Mutating a nanobody against an Anaerobiospirillum thomasii carrier domain

The target was a carrier domain-containing protein from Anaerobiospirillum thomasii, or possibly one domain of it.

Target sequence: MEIKNFISFLEDFLRSFCDDESIKLDENTTLSELPEWSSMALVSSLTTIQSNFNVVADLDKVYSAITVGDLYKAFQ

Starting nanobody (VHH): EVQLLESGGGLVQPGGSLRLSCAASGRLSGFFALAWFRQAPGKERELVSEILINGIINYADSVKGRFTISRDNSKNTLYLQMNSLKPEDTAVYYCNALNLTALSPDYYWGQGTLVTVSS

Here is the predicted structure of the unmutated complex.
């Protein structure tokens, strides 16, 4: 999974999940800056990513992620 | 397994304040999210506020600026400070802890504490 495809997928998911087409992400975006980054949004998005890209997340890295790039690394 | 017990609910006038506490039987520091939910009569349970393990804090729009979530890991206790209370805040308030296993959520719930805001 390439990082640009991960970011694009997560961006589209959050725009739909939050009903906010203005959401823009890059690998340096801090997760706390996202207006509706809830546990529900995170779990739903990561579950969908695992299914869509046929990958498995490293939960320790998910738990410690601060940025979008950090979150991407959880799927390596 | 963790057991959660809420306290601090009661009857308060509009504009008043309450502080809810949630005592945990074990450590709170390993959960992916700690949260307060509420359920008003005839309504669905809704998220009030949460703290994620990475430090992110979220509030429902209806409580932003009035409620503050916090925790004390040394006492294994989660708090909700509720200020400028309104009749619309009347509900049973539930403490919640979320654990993830392979992104499968395990939710642990308290039994709830009633908050009534009435003149």
């Amino acid at each position: 999974m390439e990082i640009k495809n991960f970011i694009s997928f997560l961006e589209d998911f959050l725009r739909s999940f939050c009903d906010d087409e203005s959401i823009k992400l890059d690998e340096n975006t801090t997760l706390s800056e996202l207006p509706e980054w809830s546990s529900m949004a995170l779990v739903s998005s990561l579950t969908t990513i695992q299914s869509n890209f046929n990958v498995v997340a490293d939960l320790d890295k998910v738990y410690s992620a601060i940025t979008v790039g950090d979150l991407y690394k959880a799927f390596q | 397994e963790v057991q959660l017990l809420e306290s601090g609910g009661g009857l308060v006038q509009p504009g008043g304040s309450l502080r809810l506490s949630c005592a945990a039987s074990g450590r709170l520091s390993g959960f992916f999210a700690l949260a307060w939910f509420r359920q008003a009569p005839g309504k669905e349970r809704e998220l009030v506020s949460e703290i994620l393990i990475n430090g992110i804090i979220n509030y429902a729009d209806s409580v932003k600026g009035r409620f503050t979530i916090s925790r004390d890991n040394s006492k294994n206790t989660l708090y909700l400070q509720m200020n400028s209370l309104k009749p619309e805040d009347t509900a049973v308030y539930y403490c919640n802890a979320l654990n993830l296993t392979a992104l499968s959520p395990d939710y642990y719930w308290g039994q709830g504490t009633l908050v009534t805001v009435s003149s």

The site comprised the target's helical residues S32, S39, L42, V43, L46, L59, V62 and Y63, and its loop residues W37 and S38. All structures and outcomes here were computed, and none was tested experimentally. Each variant was made from and compared with the template, the best design up to that point. Residues were numbered sequentially along each chain, not by an antibody scheme.

1. F32I/E50L changed the binder's F32 in CDR1, which lay against target S39, L42 and Y63, and its E50 in CDR2, which touched target S38 and hydrogen-bonded to the backbone and side chain of S39. The variant ranked worse and had no reliable pose. Leucine cannot make those hydrogen bonds, a plausible cost, although the lost ring may also have mattered.

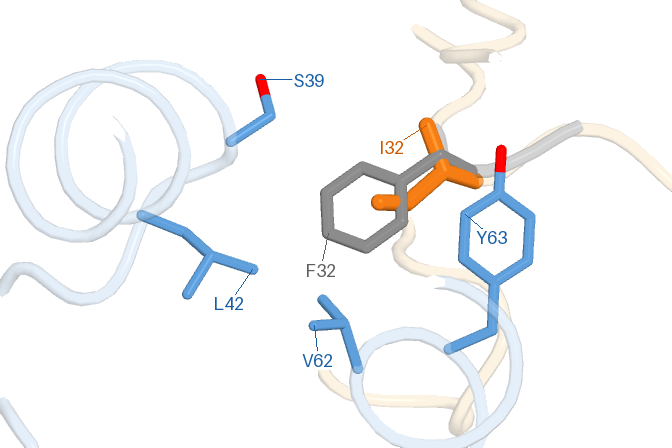
F32I laid onto the template's pose, with the old side chain gray, the new one orange and target S39, L42, V62 and Y63 blue. Here and below, any dashes link polar atoms that lie close in one sampled model; the discussion ignores those that don't recur across predictions.

2. S104G replaced a CDR3 serine that had no consistent target contact. Predicted affinity rose, and the variant became the template. Glycine made no steady contact either, while binder E50 and L103 stopped packing against target S38 and Q50, respectively. The contacts did not explain the gain; glycine may have eased the loop's backbone geometry.

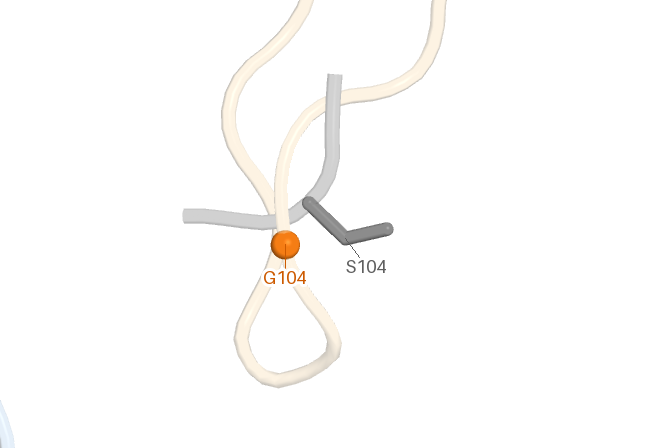
S104G, with no target residue near enough to draw.

3. I53V shortened a CDR2 side chain resting on target Y63. It scored level with the template and was not kept. Valine still reached Y63, suggesting that the extra methyl group was dispensable, though binder L100 lost its packing against target L59.

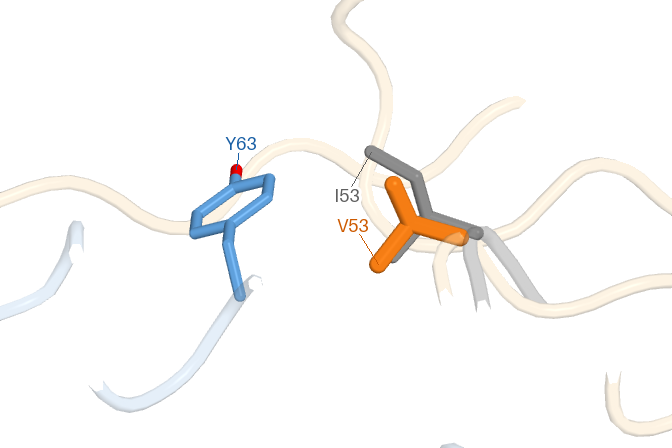
I53V beside target Y63.

4. F32L/L98Y altered F32, now against target L42 and Y63, and CDR3's L98, which grazed target S39 and V43. The pair scored far below the template and could not be placed confidently. Loss of the ring at 32 or crowding at 98 could have been responsible.

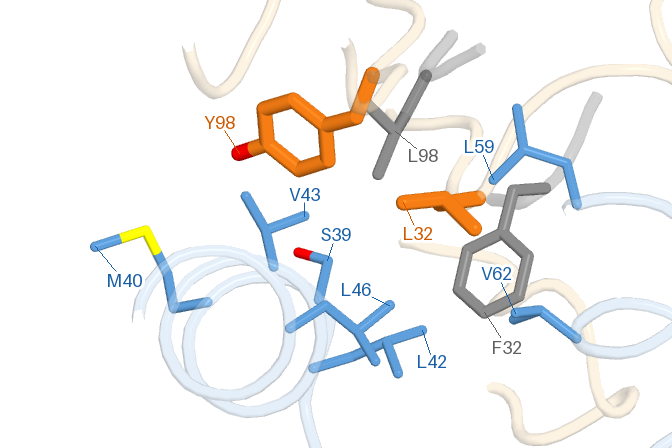
F32L/L98Y with target residues including S39, L42 and V43.

5. L52K put a lysine in CDR2, where leucine lightly touched target W37, S38 and S39. Predicted affinity fell sharply, and no dependable pose emerged. A charge here may have been costly to bury, or may have disturbed the hydrogen bonds of binder E50.

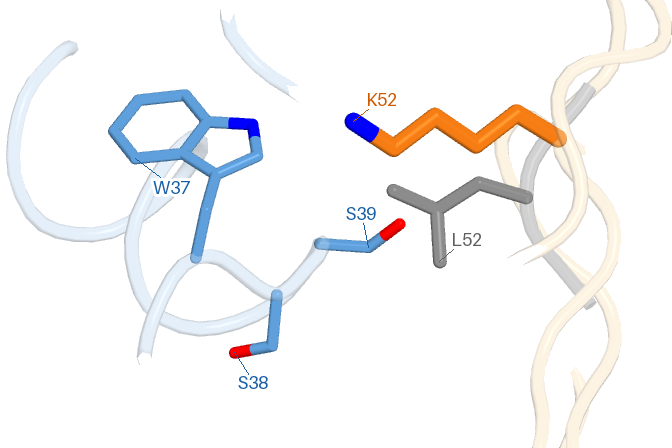
L52K near target W37, S38 and S39.

6. N99M replaced a CDR3 asparagine that hydrogen-bonded to target Y63. The ranking was essentially unchanged, and the template stayed. Methionine only brushed Y63, and binder L100 no longer packed against target L59. The hydrogen bond therefore seemed to contribute little on its own.

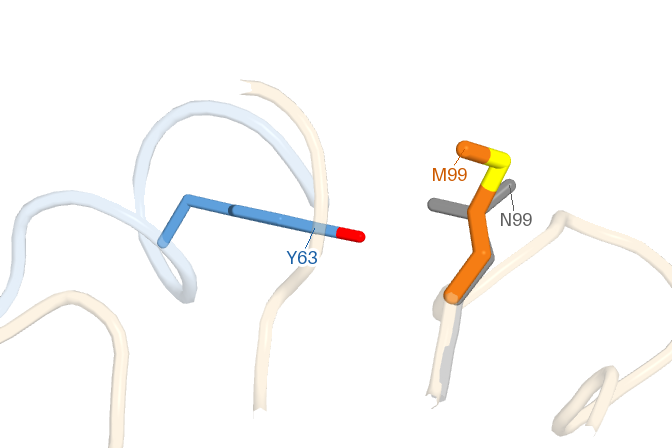
N99M beside target Y63.

7. I53W enlarged the CDR2 residue lying against target Y63. The variant was inferior by the score. Tryptophan contacted target L42 and Y63 and hydrogen-bonded to the Y63 backbone, while binder F32 gained target V43 and binder N99 lost its bond to Y63. That bond had seemed dispensable, so the contacts offered no clear explanation; accommodating the large ring may have strained the fit.

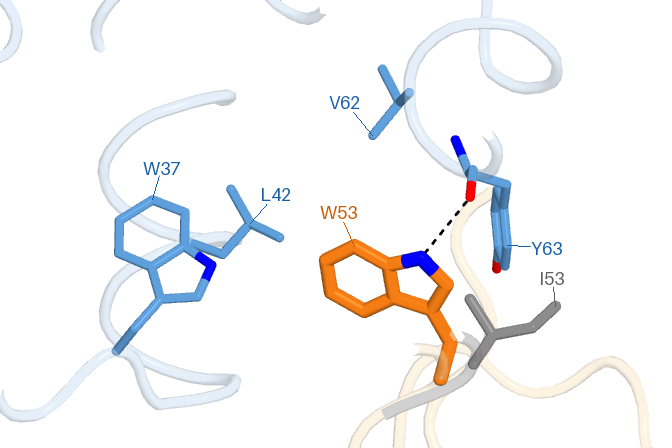
I53W with target W37, L42, V62 and Y63.

8. A33I added bulk to a CDR1 position in marginal contact with target S39. It ranked far worse, with no trustworthy pose. There was probably too little room for a branched side chain, either against the target or within the nanobody.

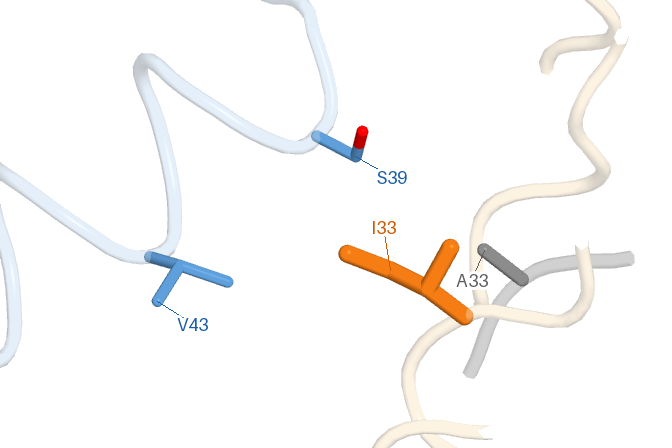
A33I near target S39 and V43.

9. E50Y exchanged the glutamate that hydrogen-bonded to target S39 for tyrosine. The variant scored far below the template, and its placement was uncertain. A bulky phenol presumably could not reproduce the way a carboxylate accepts bonds from both a backbone amide and a serine hydroxyl.

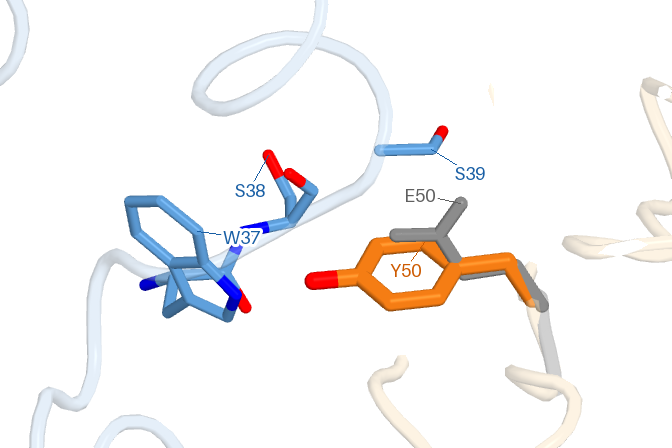
E50Y laid onto the template's pose, with target W37, S38 and S39.

10. G30A/T101K changed two peripheral residues: G30 in CDR1 skimmed target Y63, and T101 in CDR3 skimmed target L59. Predicted affinity fell. Both contacts remained faint, and binder I56 gained packing against target L31. These changes did not account for the decline, and neither mutation could be singled out.

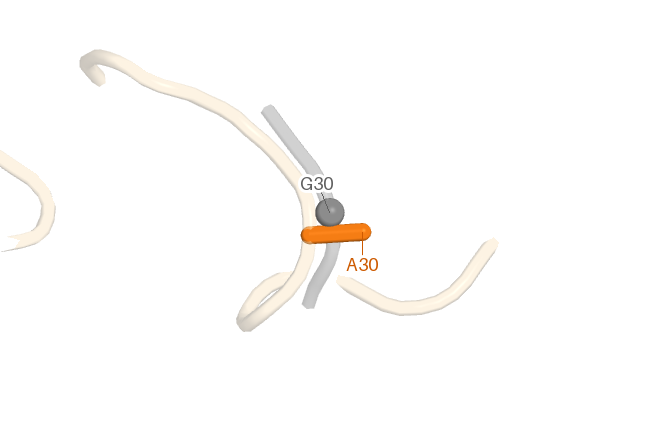
G30A, with no target residue near enough to draw.

11. F32Y/A102P added a hydroxyl to the ring against target L42 and Y63, and replaced a CDR3 alanine that scarcely reached target L59. This variant ranked better and was carried forward as the template. Y32 kept the same partners, while P102 now packed against L59. Proline may have added nonpolar contact and stiffened the loop, but the gain could not be assigned to either mutation alone.

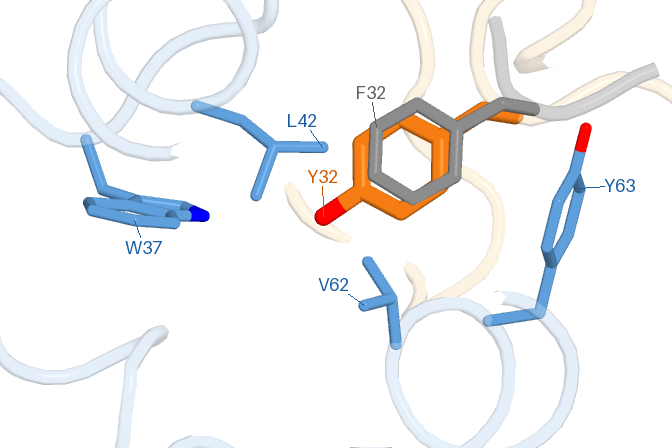
F32Y with target W37, L42, V62 and Y63.

12. E50S put a small polar residue in place of the glutamate bonded to target S39. Predicted affinity dropped steeply, leaving no reliable pose. Serine can form hydrogen bonds, but it probably lacked the reach or charge needed here.

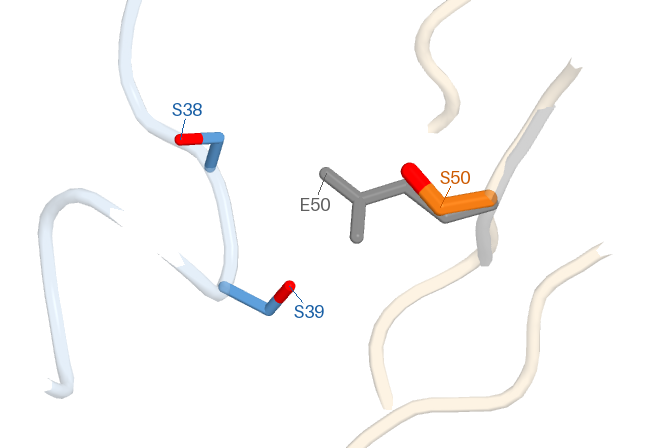
E50S laid onto the template's pose, with target S38 and S39.

13. E50T replaced the same partner of target S39 with threonine. It was far inferior by the score and could not be positioned with confidence. With large and small hydroxyl-bearing residues all faring badly, the position appeared to depend on glutamate's length and carboxylate.

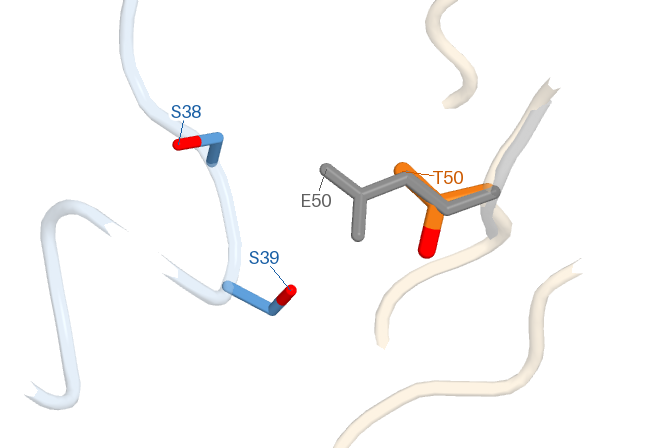
E50T laid onto the template's pose, with target S38 and S39.

14. Y32W/L100I changed Y32, which lay against target L42 and Y63, and L100, which contacted target L59 and Y63 and hydrogen-bonded to Y63 through its own backbone. The pair scored below the template. W32 added target L59 and V62 to its contacts, whereas I100 shifted to target L42, V43 and L46. The hydrogen bonds from binder positions 99 and 100 to Y63 were lost, suggesting that the new packing came at the expense of CDR3's fit around that residue.

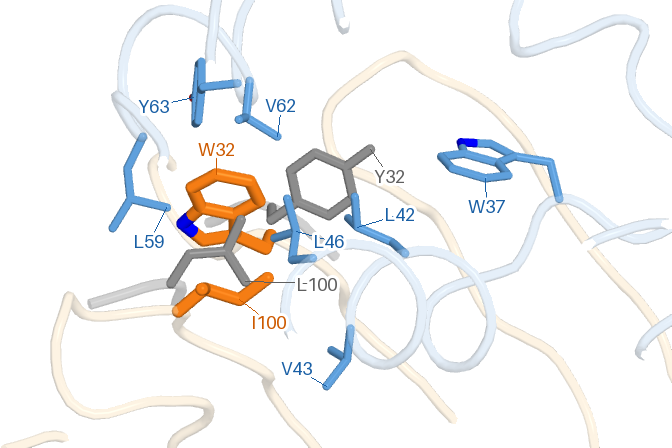
Y32W/L100I with target residues including L42, V43, L46, L59, V62 and Y63.

15. I56F placed an aromatic ring in CDR2, where isoleucine touched target S32 and W37. The variant scored above the template and replaced it. F56 packed only against S32, and binder L52 moved its packing from target S38 to S39. The gain may have reflected a better seating of CDR2, since the ring acquired no new partners.

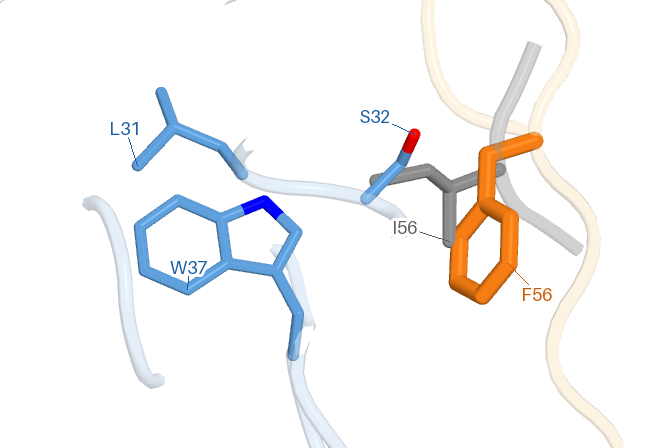
I56F with target L31, S32 and W37.

16. F56H/P105M altered F56, resting on target S32, and CDR3's P105, resting on target V43. It ranked far worse. H56 hydrogen-bonded to the S32 backbone, M105 kept the V43 contact, and binder L52 regained target S38. Losing nonpolar packing at 56 or proline's rigidity at 105 could have outweighed the new bond, but the two were not tested separately.

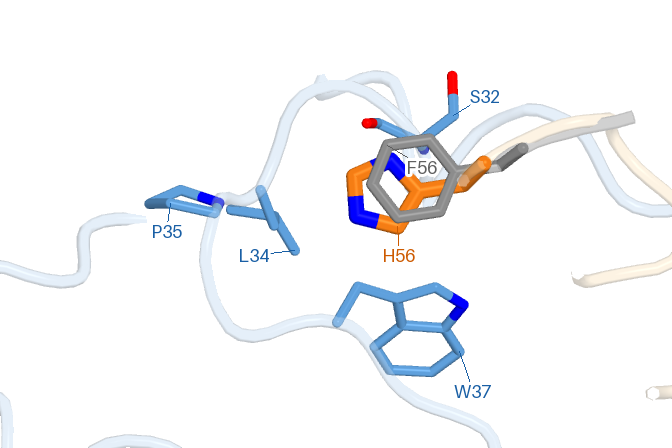
F56H with target S32, L34, P35 and W37.

The best design was variant 15, carrying F32Y/I56F/A102P/S104G. It ranked far better than the starting nanobody, and its interface was predicted with moderate confidence.

Final sequence: EVQLLESGGGLVQPGGSLRLSCAASGRLSGFYALAWFRQAPGKERELVSEILINGFINYADSVKGRFTISRDNSKNTLYLQMNSLKPEDTAVYYCNALNLTPLGPDYYWGQGTLVTVSS

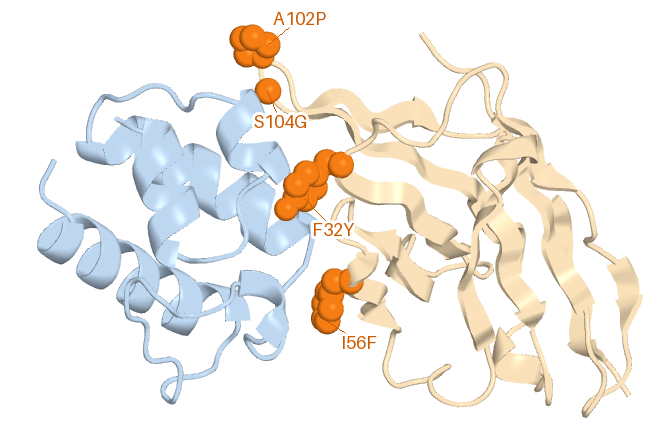
The final complex, with the target pale blue, the binder pale orange and side chains differing from the start shown as orange spheres.

Overall, the predictions favored a polar anchor surrounded by mostly nonpolar packing. The clearest requirement was binder E50, hydrogen-bonded to the backbone and side chain of target S39. Nearby, the best binder had a small A33, a nonpolar L52 against S39, an aromatic F56 against target S32, and N58, never varied, bonded to the backbone of target W37.

Target Y63 was the other focus, met by the binder's aromatic Y32, which also covered target L42, by a modest aliphatic residue at 53 (isoleucine or valine), and by the side chain and backbone of L100. The bond from binder N99 appeared optional. In CDR3, the favored design had glycine at 104 and prolines at 102 and 105, against target L59 and V43, although P102 was only tested together with Y32.

The predictions argued against replacing E50, adding bulk at binder positions 33 or 53, or putting lysine at 52. Aliphatic residues or tryptophan at 32, and histidine at 56, also fared poorly, but only in paired mutations. Extra contacts or hydrogen bonds alone were no assurance of higher predicted affinity.